The target was a DNA-binding MarR family transcriptional regulator from Actinocorallia.

Target sequence: MARRVSGASCRLDKVLHEGYGVGMSEFEILDRLAERADVCMKMQELGEAVHLTQSALSRAVARLEKEGLVERSMCSEDRRAISVQLTDSGRTRWSDARPAHRSVVEEFFGQALAALRPTR

Starting minibinder sequence: SEEYERIIEETVEEFDRFPGLARAFMEEFERRVRAMARKQGMSPEQVRAMVAQGKRQAVEQFKAAGADIDLDAILAQ

Computed backbone of the complex, before any changes:
Amino acid sequence: MARRVSGASCRLDKVLHEGYGVGMSEFEILDRLAERADVCMKMQELGEAVHLTQSALSRAVARLEKEGLVERSMCSEDRRAISVQLTDSGRTRWSDARPAHRSVVEEFFGQALAALRPTR
Amino acid sequence: SEEYERIIEETVEEFDRFPGLARAFMEEFERRVRAMARKQGMSPEQVRAMVAQGKRQAVEQFKAAGADIDLDAILAQ
């Protein structure tokens, strides 16, 4: 039976919340930070990367900071901008949650992933 | 062909509603292409080329289906 792609975001939010205590947007923040070598991004860059307004991003970052998963810092070369940095605890939370996140992606998008394989 | 077109169109609709999923999707797609290339014994350079080509092809298909999100930013990574 083909898995429909609708509902993927609802399922992701449920799995992430119940298993790892973070929402989908919070996970995306951790995922984008973990991708960078210095584990740090300016707030404007991060908001664009996770498709949140700066006010929504600020609230999500505040919640993650309260849990010790990120912290605000001046880690970028541009010291005029507030940046967000992944902590060791944040990296651990991300590492623990990432397989479950990717498993849901595979479950809901498996047919699309197969359809897009490079031609030989 | 109509089945594949439907699947791609539904995927675009979900990406337009939830753009963060597009990055996760492309990352998993890239992982699958990389695994296939390595299983075939490709060199690191050949693997990189195959991944880059696959990403371009995927972005072109999503754009052809009407994707609104900036998939070109994903391609630059």
């Amino acid at each position: 039976m083909a898995r429909r792609v609708s509902g993927a975001s609802c399922r992701l939010d449920k799995v992430l919340h119940e298993g790892y205590g973070v929402g989908m947007s919070e996970f995306e923040i951790l995922d984008r930070l973990a991708e960078r070598a210095d584990v740090c991004m300016k707030m404007q860059e991060l908001g664009e990367a996770v498709h949140l307004t700066q006010s929504a991003l600020s609230r999500a970052v505040a919640r993650l900071e309260k849990e010790g998963l990120v912290e605000r810092s001046m880690c970028s070369e541009d010291r005029r901008a507030i940046s967000v940095q992944l902590t060791d605890s944040g990296r651990t939370r991300w590492s623990d949650a990432r397989p479950a996140h990717r498993s849901v992606v595979e479950e809901f998008f498996g047919q699309a992933l197969a359809a897009l394989r490079p031609t030989r | 062909s109509e089945e594949y077109e439907r699947i791609i169109e539904e995927t675009v609709e979900e990406f337009d509603r939830f753009p963060g999923l597009a990055r996760a999707f492309m990352e998993e797609f890239e992982r699958r292409v990389r695994a296939m290339a390595r299983k075939q014994g490709m060199s690191p350079e050949q693997v990189r080329a195959m991944v880059a080509q696959g990403k371009r092809q995927a972005v072109e298909q999503f754009k052809a289906a009407g994707a609104d999100i900036d998939l070109d930013a994903i391609l630059a990574q």

All structures and binding effects described here were predicted by computation, and none is an experimental finding.

## Step 1: P19Y

Edited by P19Y, the binder was predicted to bind far less strongly than the starting design, which served as the reference until a variant surpassed it. P19, at the start of binder helix 2, had rested against target H51, whereas the variant could not be placed reliably on the target. Proline is compact and often suits the beginning of a helix, so tyrosine may have spoiled either the fit or the local backbone shape.

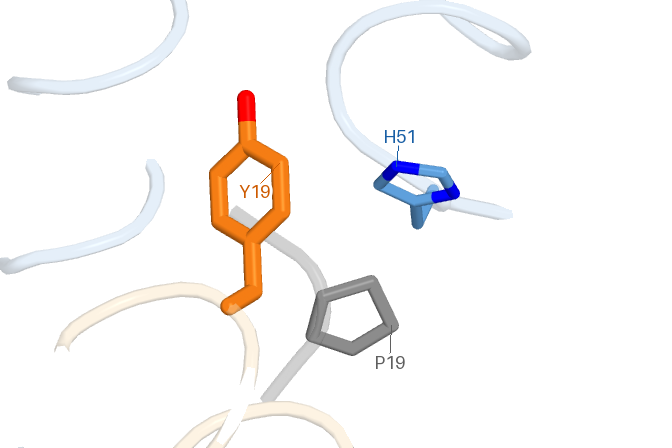
P19Y near target H51, overlaid on the reference pose, with the old side chain gray, the new one orange and target residues blue. Dashes in these pictures mark polar contacts in a single prediction; the description keeps to bonds found in a majority of the models.

## Step 2: P19I and E27K

Predicted affinity after P19I and E27K stood far below that of the reference. No dependable binding mode emerged. In binder helix 2, E27 had formed salt bridges with target R98 and R102, which a lysine would be expected to repel. The proline was also lost, however, so the damage could not be assigned to either edit.

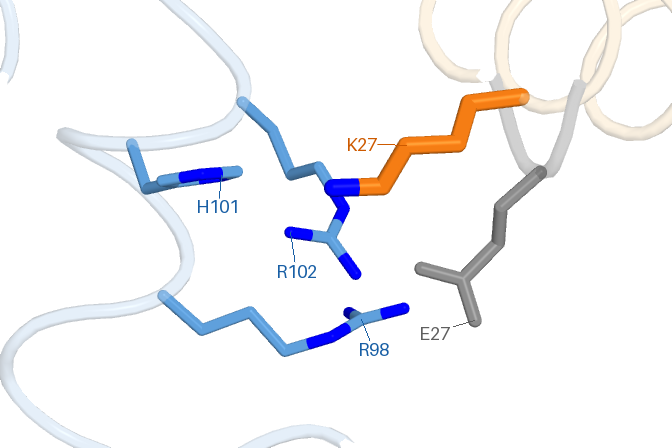
E27K overlaid on the reference pose, with target R98, H101 and R102.

## Step 3: E14R and F29Y

E14R with F29Y, compared with the reference, was predicted to reduce affinity. In binder helix 1, R14 kept the glutamate's contact with target F109 and added a hydrogen bond to the backbone of F108. In helix 2, Y29 still lay against target L113 and L116. The cost may have arisen elsewhere, since binder E27 and R31 lost their salt bridges to target R102 and E106, respectively.

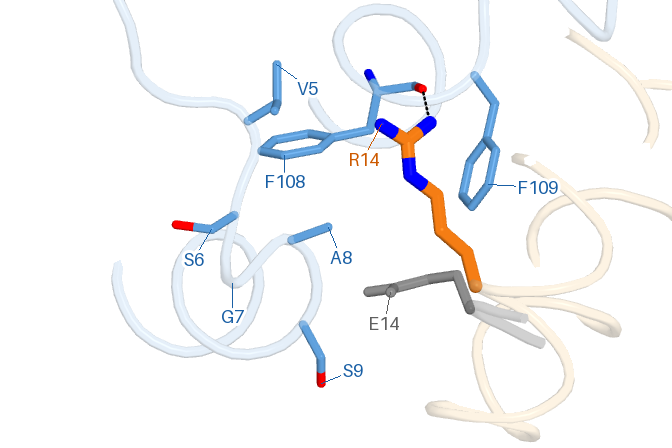
E14R with target V5 through S9, F108 and F109.

## Step 4: F25D

The computed effect of F25D on binding, judged against the reference, was a large reduction. F25, in binder helix 2, had nestled among target F109, A112, L113 and L116, and the variant had no convincing docked position. Aspartate probably failed because it removed a broad nonpolar surface and brought a charge into a hydrophobic patch.

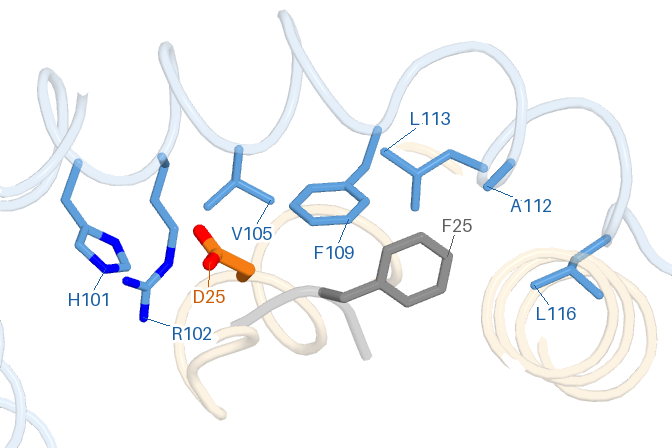
F25D overlaid on the reference pose, with target residues including F109, A112, L113 and L116.

## Step 5: E10L and Q61M

With E10L and Q61M, the binder was expected to bind about as strongly as the reference, and neither edit was kept. L10 in helix 1 leaned on target V5, which the glutamate had only grazed, while M61 in helix 3 retained the contact with target L116. Any gain may have been offset by losses, including binder I8 against target L116 and the salt bridge from binder R31 to target E106.

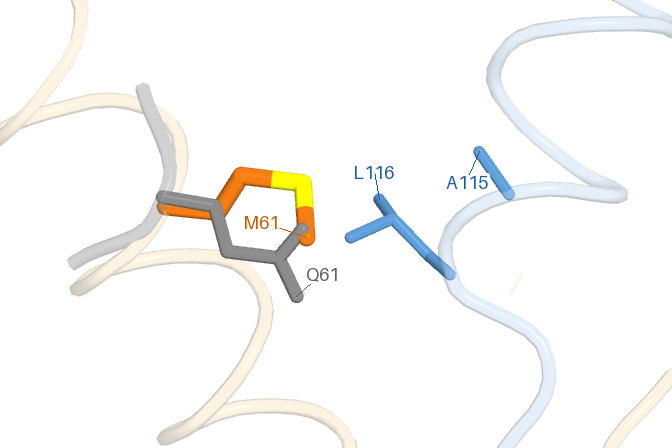
Q61M beside target A115 and L116.

## Step 6: F15W

Modelled affinity after F15W fell far below that of the reference. F15 in binder helix 1 had met target F109, and with tryptophan the placement of the binder became uncertain. Both side chains are aromatic, so the likely difficulty was the size or shape of the indole.

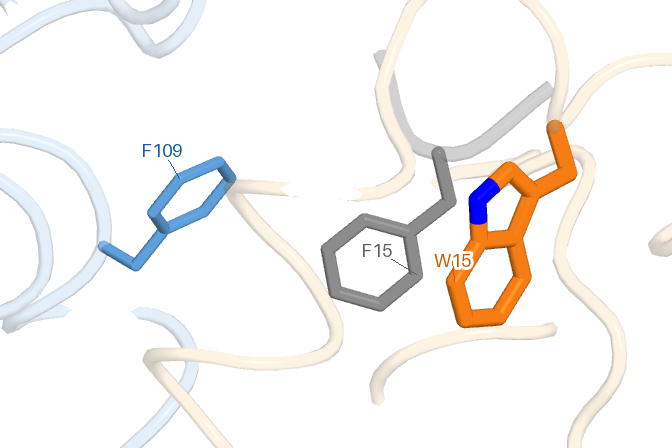
F15W overlaid on the reference pose, beside target F109.

## Step 7: E14N

Relative to the reference, E14N was predicted to lower affinity. The binder's new asparagine still touched target F109 and also reached V5. The edit removed a negative charge, but the contacts did not explain the decline.

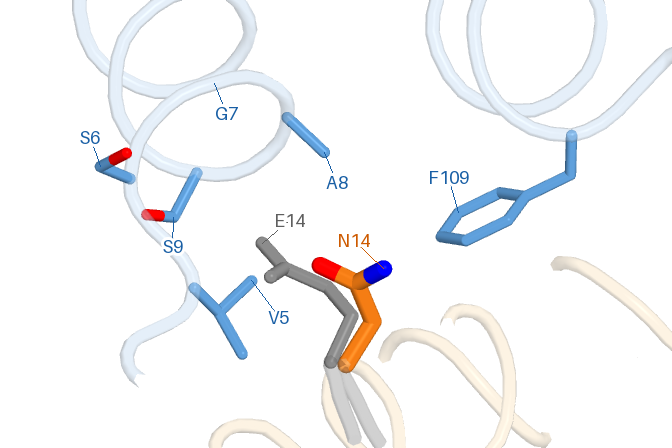
E14N with target V5 through S9 and F109.

## Step 8: F25E and E28W

The predicted effect of F25E and E28W was a large loss of binding against the reference. The complex could not be modelled with confidence. Binder E28 had touched target L113 and the similarly charged E106, so replacing it might have relieved some repulsion. An acid in place of binder F25 was the likelier culprit, given step 4, although this pair did not isolate it.

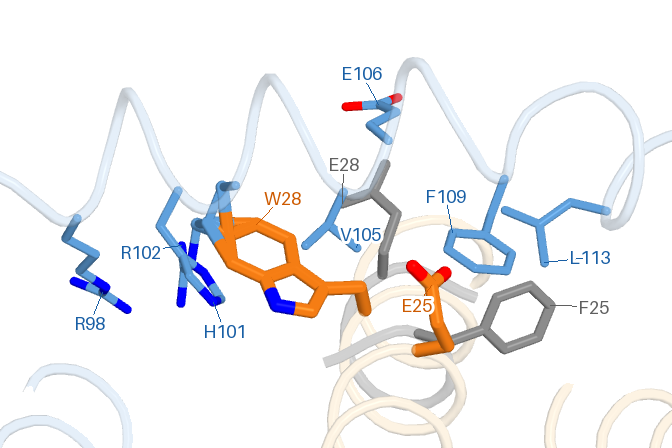
F25E and E28W with target residues including R102, E106, F109 and L113.

## Step 9: E14V and E28D

Once edited by E14V and E28D, the binder was predicted to bind less strongly than the reference. The two glutamates had contacted target F109, E106 and L113 between them, but no trustworthy arrangement was found for their replacements. Valine and aspartate both favor helices less than glutamate does, which offered one possible explanation.

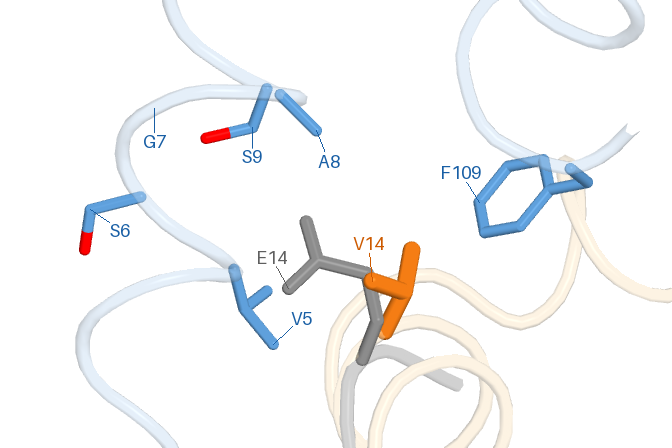
E14V with target V5 through S9 and F109.

## Step 10: E14Y and P19Y

Computed affinity after E14Y and P19Y lay far below that of the reference. The original residues had touched target F109 and H51, respectively, and the variant lacked a well-defined position. P19Y alone had already caused a large drop, so little could be learned about E14Y.

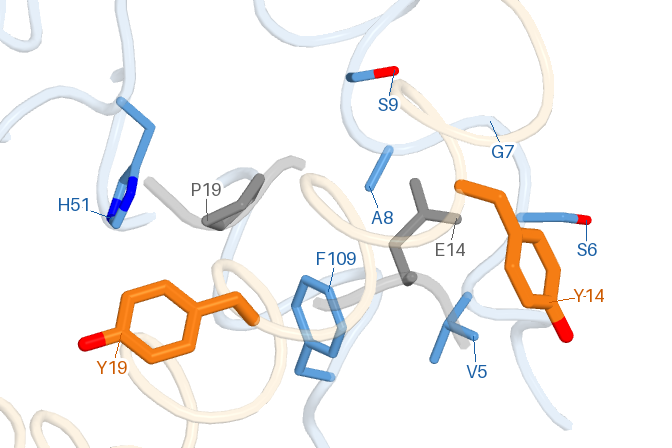
E14Y and P19Y overlaid on the reference pose, with target V5 through S9, H51 and F109.

## Step 11: F18V and F25W

F18V with F25W was predicted to weaken affinity compared with the reference. V18, in the loop between binder helices 1 and 2, preserved the contacts with target S9 and M24. W25 stayed on the hydrophobic patch but exchanged target L113 for F108. The binder shifted, its T11 moving from target F109 to F108, perhaps to accommodate the larger ring.

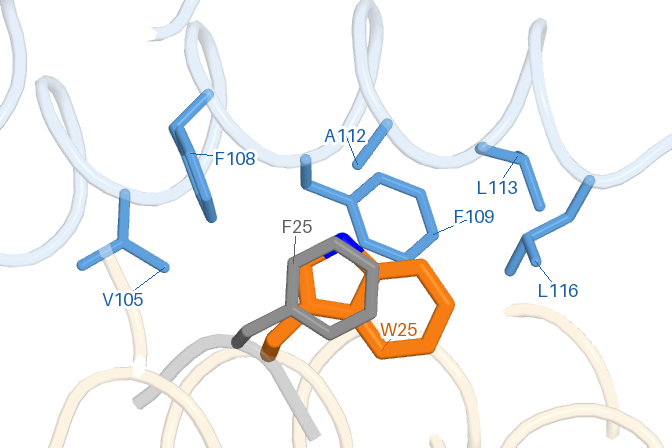
F25W among target V105, F108, F109, A112, L113 and L116.

## Step 12: R23D and A58F

The modelled effect of R23D and A58F on binding was an improvement over the reference, and both edits were carried forward. In binder helix 2, R23 had formed salt bridges with target D31 and E35 while lying close to the positive R32 and R102. D23 instead paired with target R32, plausibly turning a repulsion into an attraction. In helix 3, A58 had touched target L116, whereas F58 only brushed L113. The charge reversal was easier to rationalize, but neither edit was tested alone here.

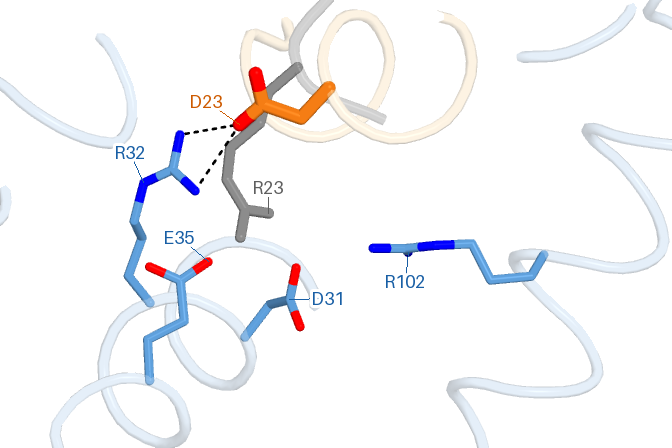
R23D with target D31, R32, E35 and R102.

## Step 13: F18N

Edited by F18N, the binder was expected to bind far less strongly than the new reference. Its loop phenylalanine had lain against target S9, M24 and E28. Asparagine kept the first two and formed a hydrogen bond to S9, but the binder moved, bringing its F15 and L21 against target F108. In this setting, the polar contact apparently did not make up for the missing ring.

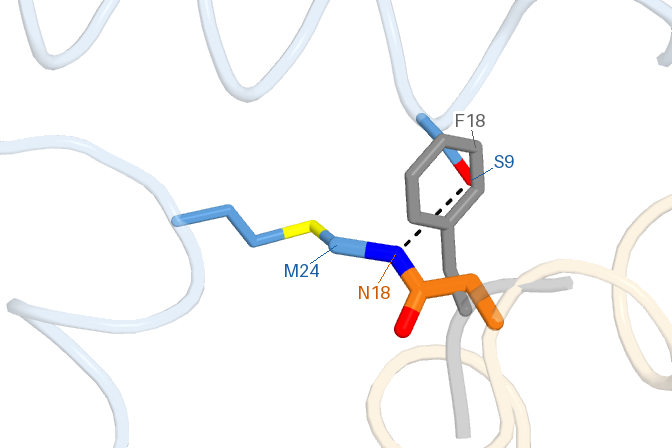
F18N with target S9 and M24, the earlier binder overlaid on the new pose.

## Step 14: F18N and M26F

Predicted affinity after F18N and M26F stood above that of the reference, and this variant took its place. Of the phenylalanine's target partners, binder N18 kept only M24. Position 26 in binder helix 2 made no consistent target contact before or after. The binder nevertheless shifted, with its I8 gaining target A115 and its T11 gaining target F108 and A112.

Since F18N alone had fared badly, M26F made the difference in this background. It may have acted through packing within the binder, changing how the helices were presented to the target.

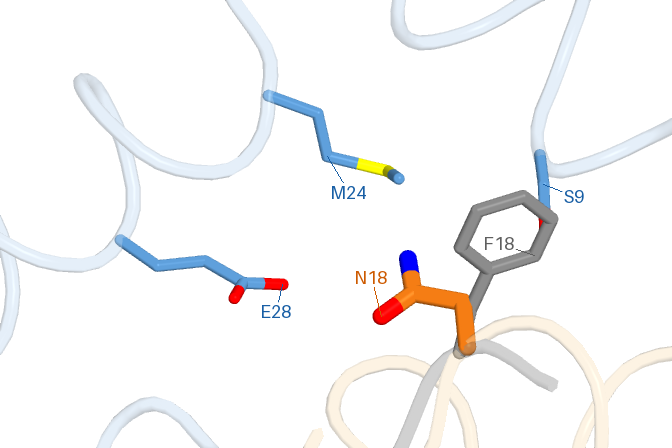
F18N with target S9, M24 and E28, the earlier binder overlaid on the new pose.

## Step 15: D23R and Q61G

D23R with Q61G, set against the reference, was predicted to reduce affinity. Binder D23 had made a salt bridge to target R32 and a hydrogen bond to H51. Arginine recovered the bridges to target D31 and E35, along with the unfavorable closeness to target R32. Glycine at binder position 61 gave up the contact with target L116 and may have loosened helix 3. Either edit could have contributed.

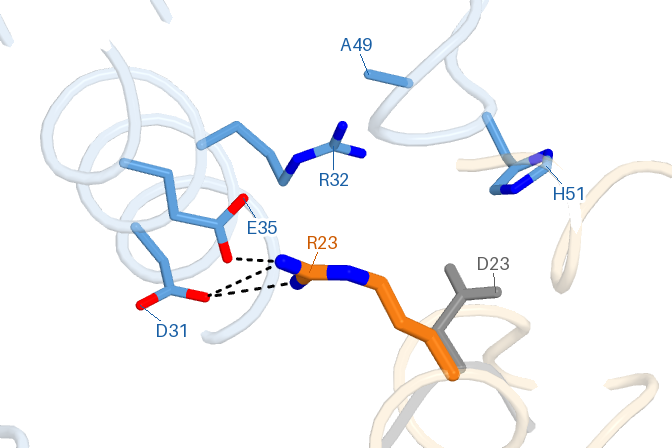
D23R with target D31, R32, E35, A49 and H51.

## Step 16: R32F and F58A

Judged against the reference, the computed effect of R32F and F58A was a large reduction in binding. Binder R32, in helix 2, had rested on target F109, and binder F58 by now lay against target L113 and L116. With both replaced, no reliable complex was obtained, and this step alone could not separate their effects.

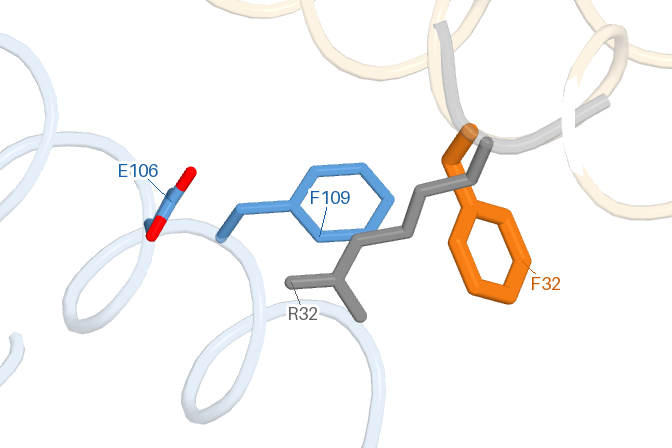
R32F overlaid on the reference pose, with target E106 and F109.

## Step 17: F58A

With F58A alone, the binder was predicted to bind far more strongly, and it became the reference. Alanine only skimmed target L116, where phenylalanine had pressed on both L113 and L116. The binder repositioned, its I7 moving from target A115 to Q111 and A112, and its T11 from target F108 to F109. Removing bulk from helix 3 probably allowed helix 1 to seat better. The result also pointed to R32F as the harmful edit in step 16.

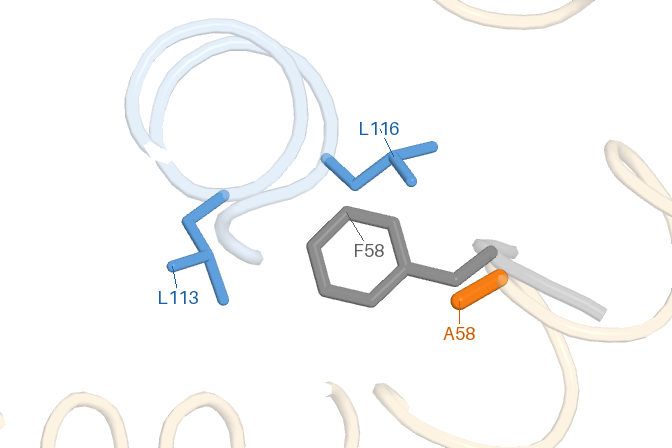
F58A beside target L113 and L116.

## Step 18: E14W and E28Y

Expected affinity after E14W and E28Y was far below that of the reference. Binder E14 had touched target G7, A8 and F109, with a hydrogen bond to the A8 backbone, whereas W14 simply lay against A8 and F108. Binder Y28 gave up the glutamate's salt bridge to target R102 and contacted E106, F109, G110 and L113. The binder's T11 and F15 both left target F109, suggesting that the added bulk displaced helix 1.

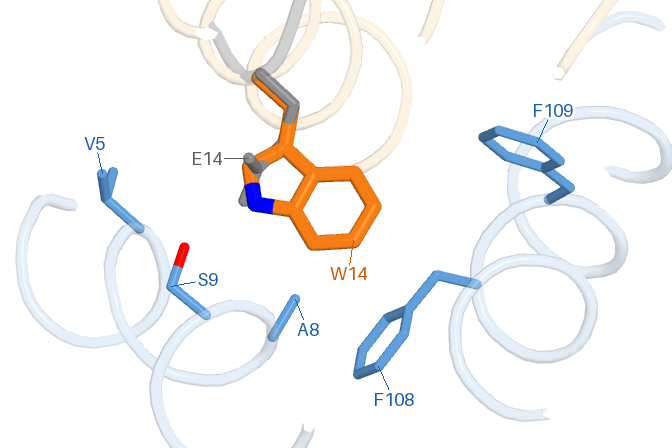
E14W with target V5, A8, S9, F108 and F109, the earlier binder overlaid on the new pose.

## Step 19: T11M

T11M, compared with the reference, was predicted to reduce affinity sharply. Methionine kept the threonine's contacts with target F109 and A112 and added V5. One helical turn away, however, binder E14 traded target G7 and A8 for V5 and S6, losing its backbone hydrogen bond. The longer side chain may therefore have disturbed its neighbor's fit.

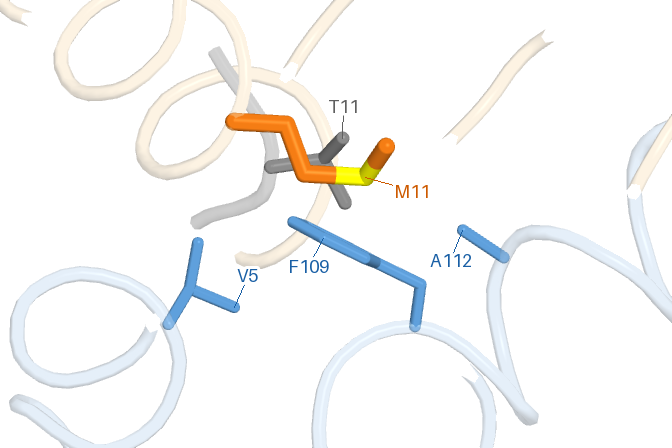
T11M with target V5, F109 and A112.

## What the target favored

The best design overall came from step 17. It differed from the start by F18N, R23D and M26F, had a confidently modelled interface, and was predicted to bind far more strongly.

Final sequence: SEEYERIIEETVEEFDRNPGLADAFFEEFERRVRAMARKQGMSPEQVRAMVAQGKRQAVEQFKAAGADIDLDAILAQ

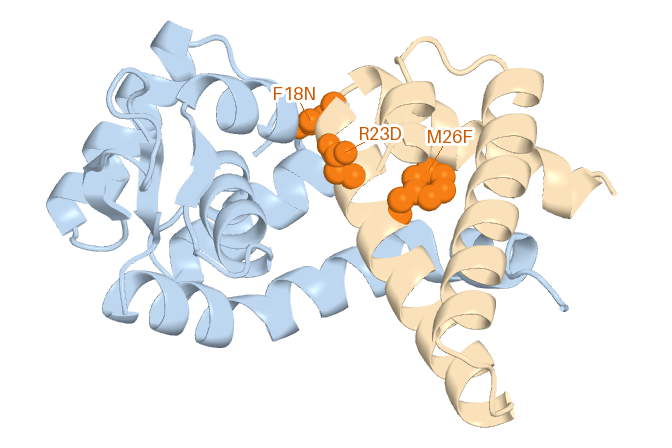
The final complex, with the target pale blue, the binder pale orange and the side chains changed from the start as orange spheres.

The predictions favored a binder that covered the hydrophobic helix face formed by target F109, A112, L113 and L116. Binder F25 lay at its center, flanked by F15, F29, I8 and F62. Phenylalanine was preferred at binder positions 15 and 25, compact threonine at 11 and small alanine at 58.

Around that core, the favored binder had proline at 19 and aspartate at 23 beside target H51, glutamate at 14 against the backbone of target A8, glutamate at 28 paired with target R102, and arginine at 32 paired with target E106. Asparagine at binder position 18 was favored only together with phenylalanine at 26.

The predictions argued against acids at binder position 25, replacement of P19, phenylalanine at 32, and larger side chains at 11, 14, 15 or, in the final background, 58. Added contacts often accompanied weaker predicted binding, so the seating of the whole binder appeared to matter more than the reach of any one side chain.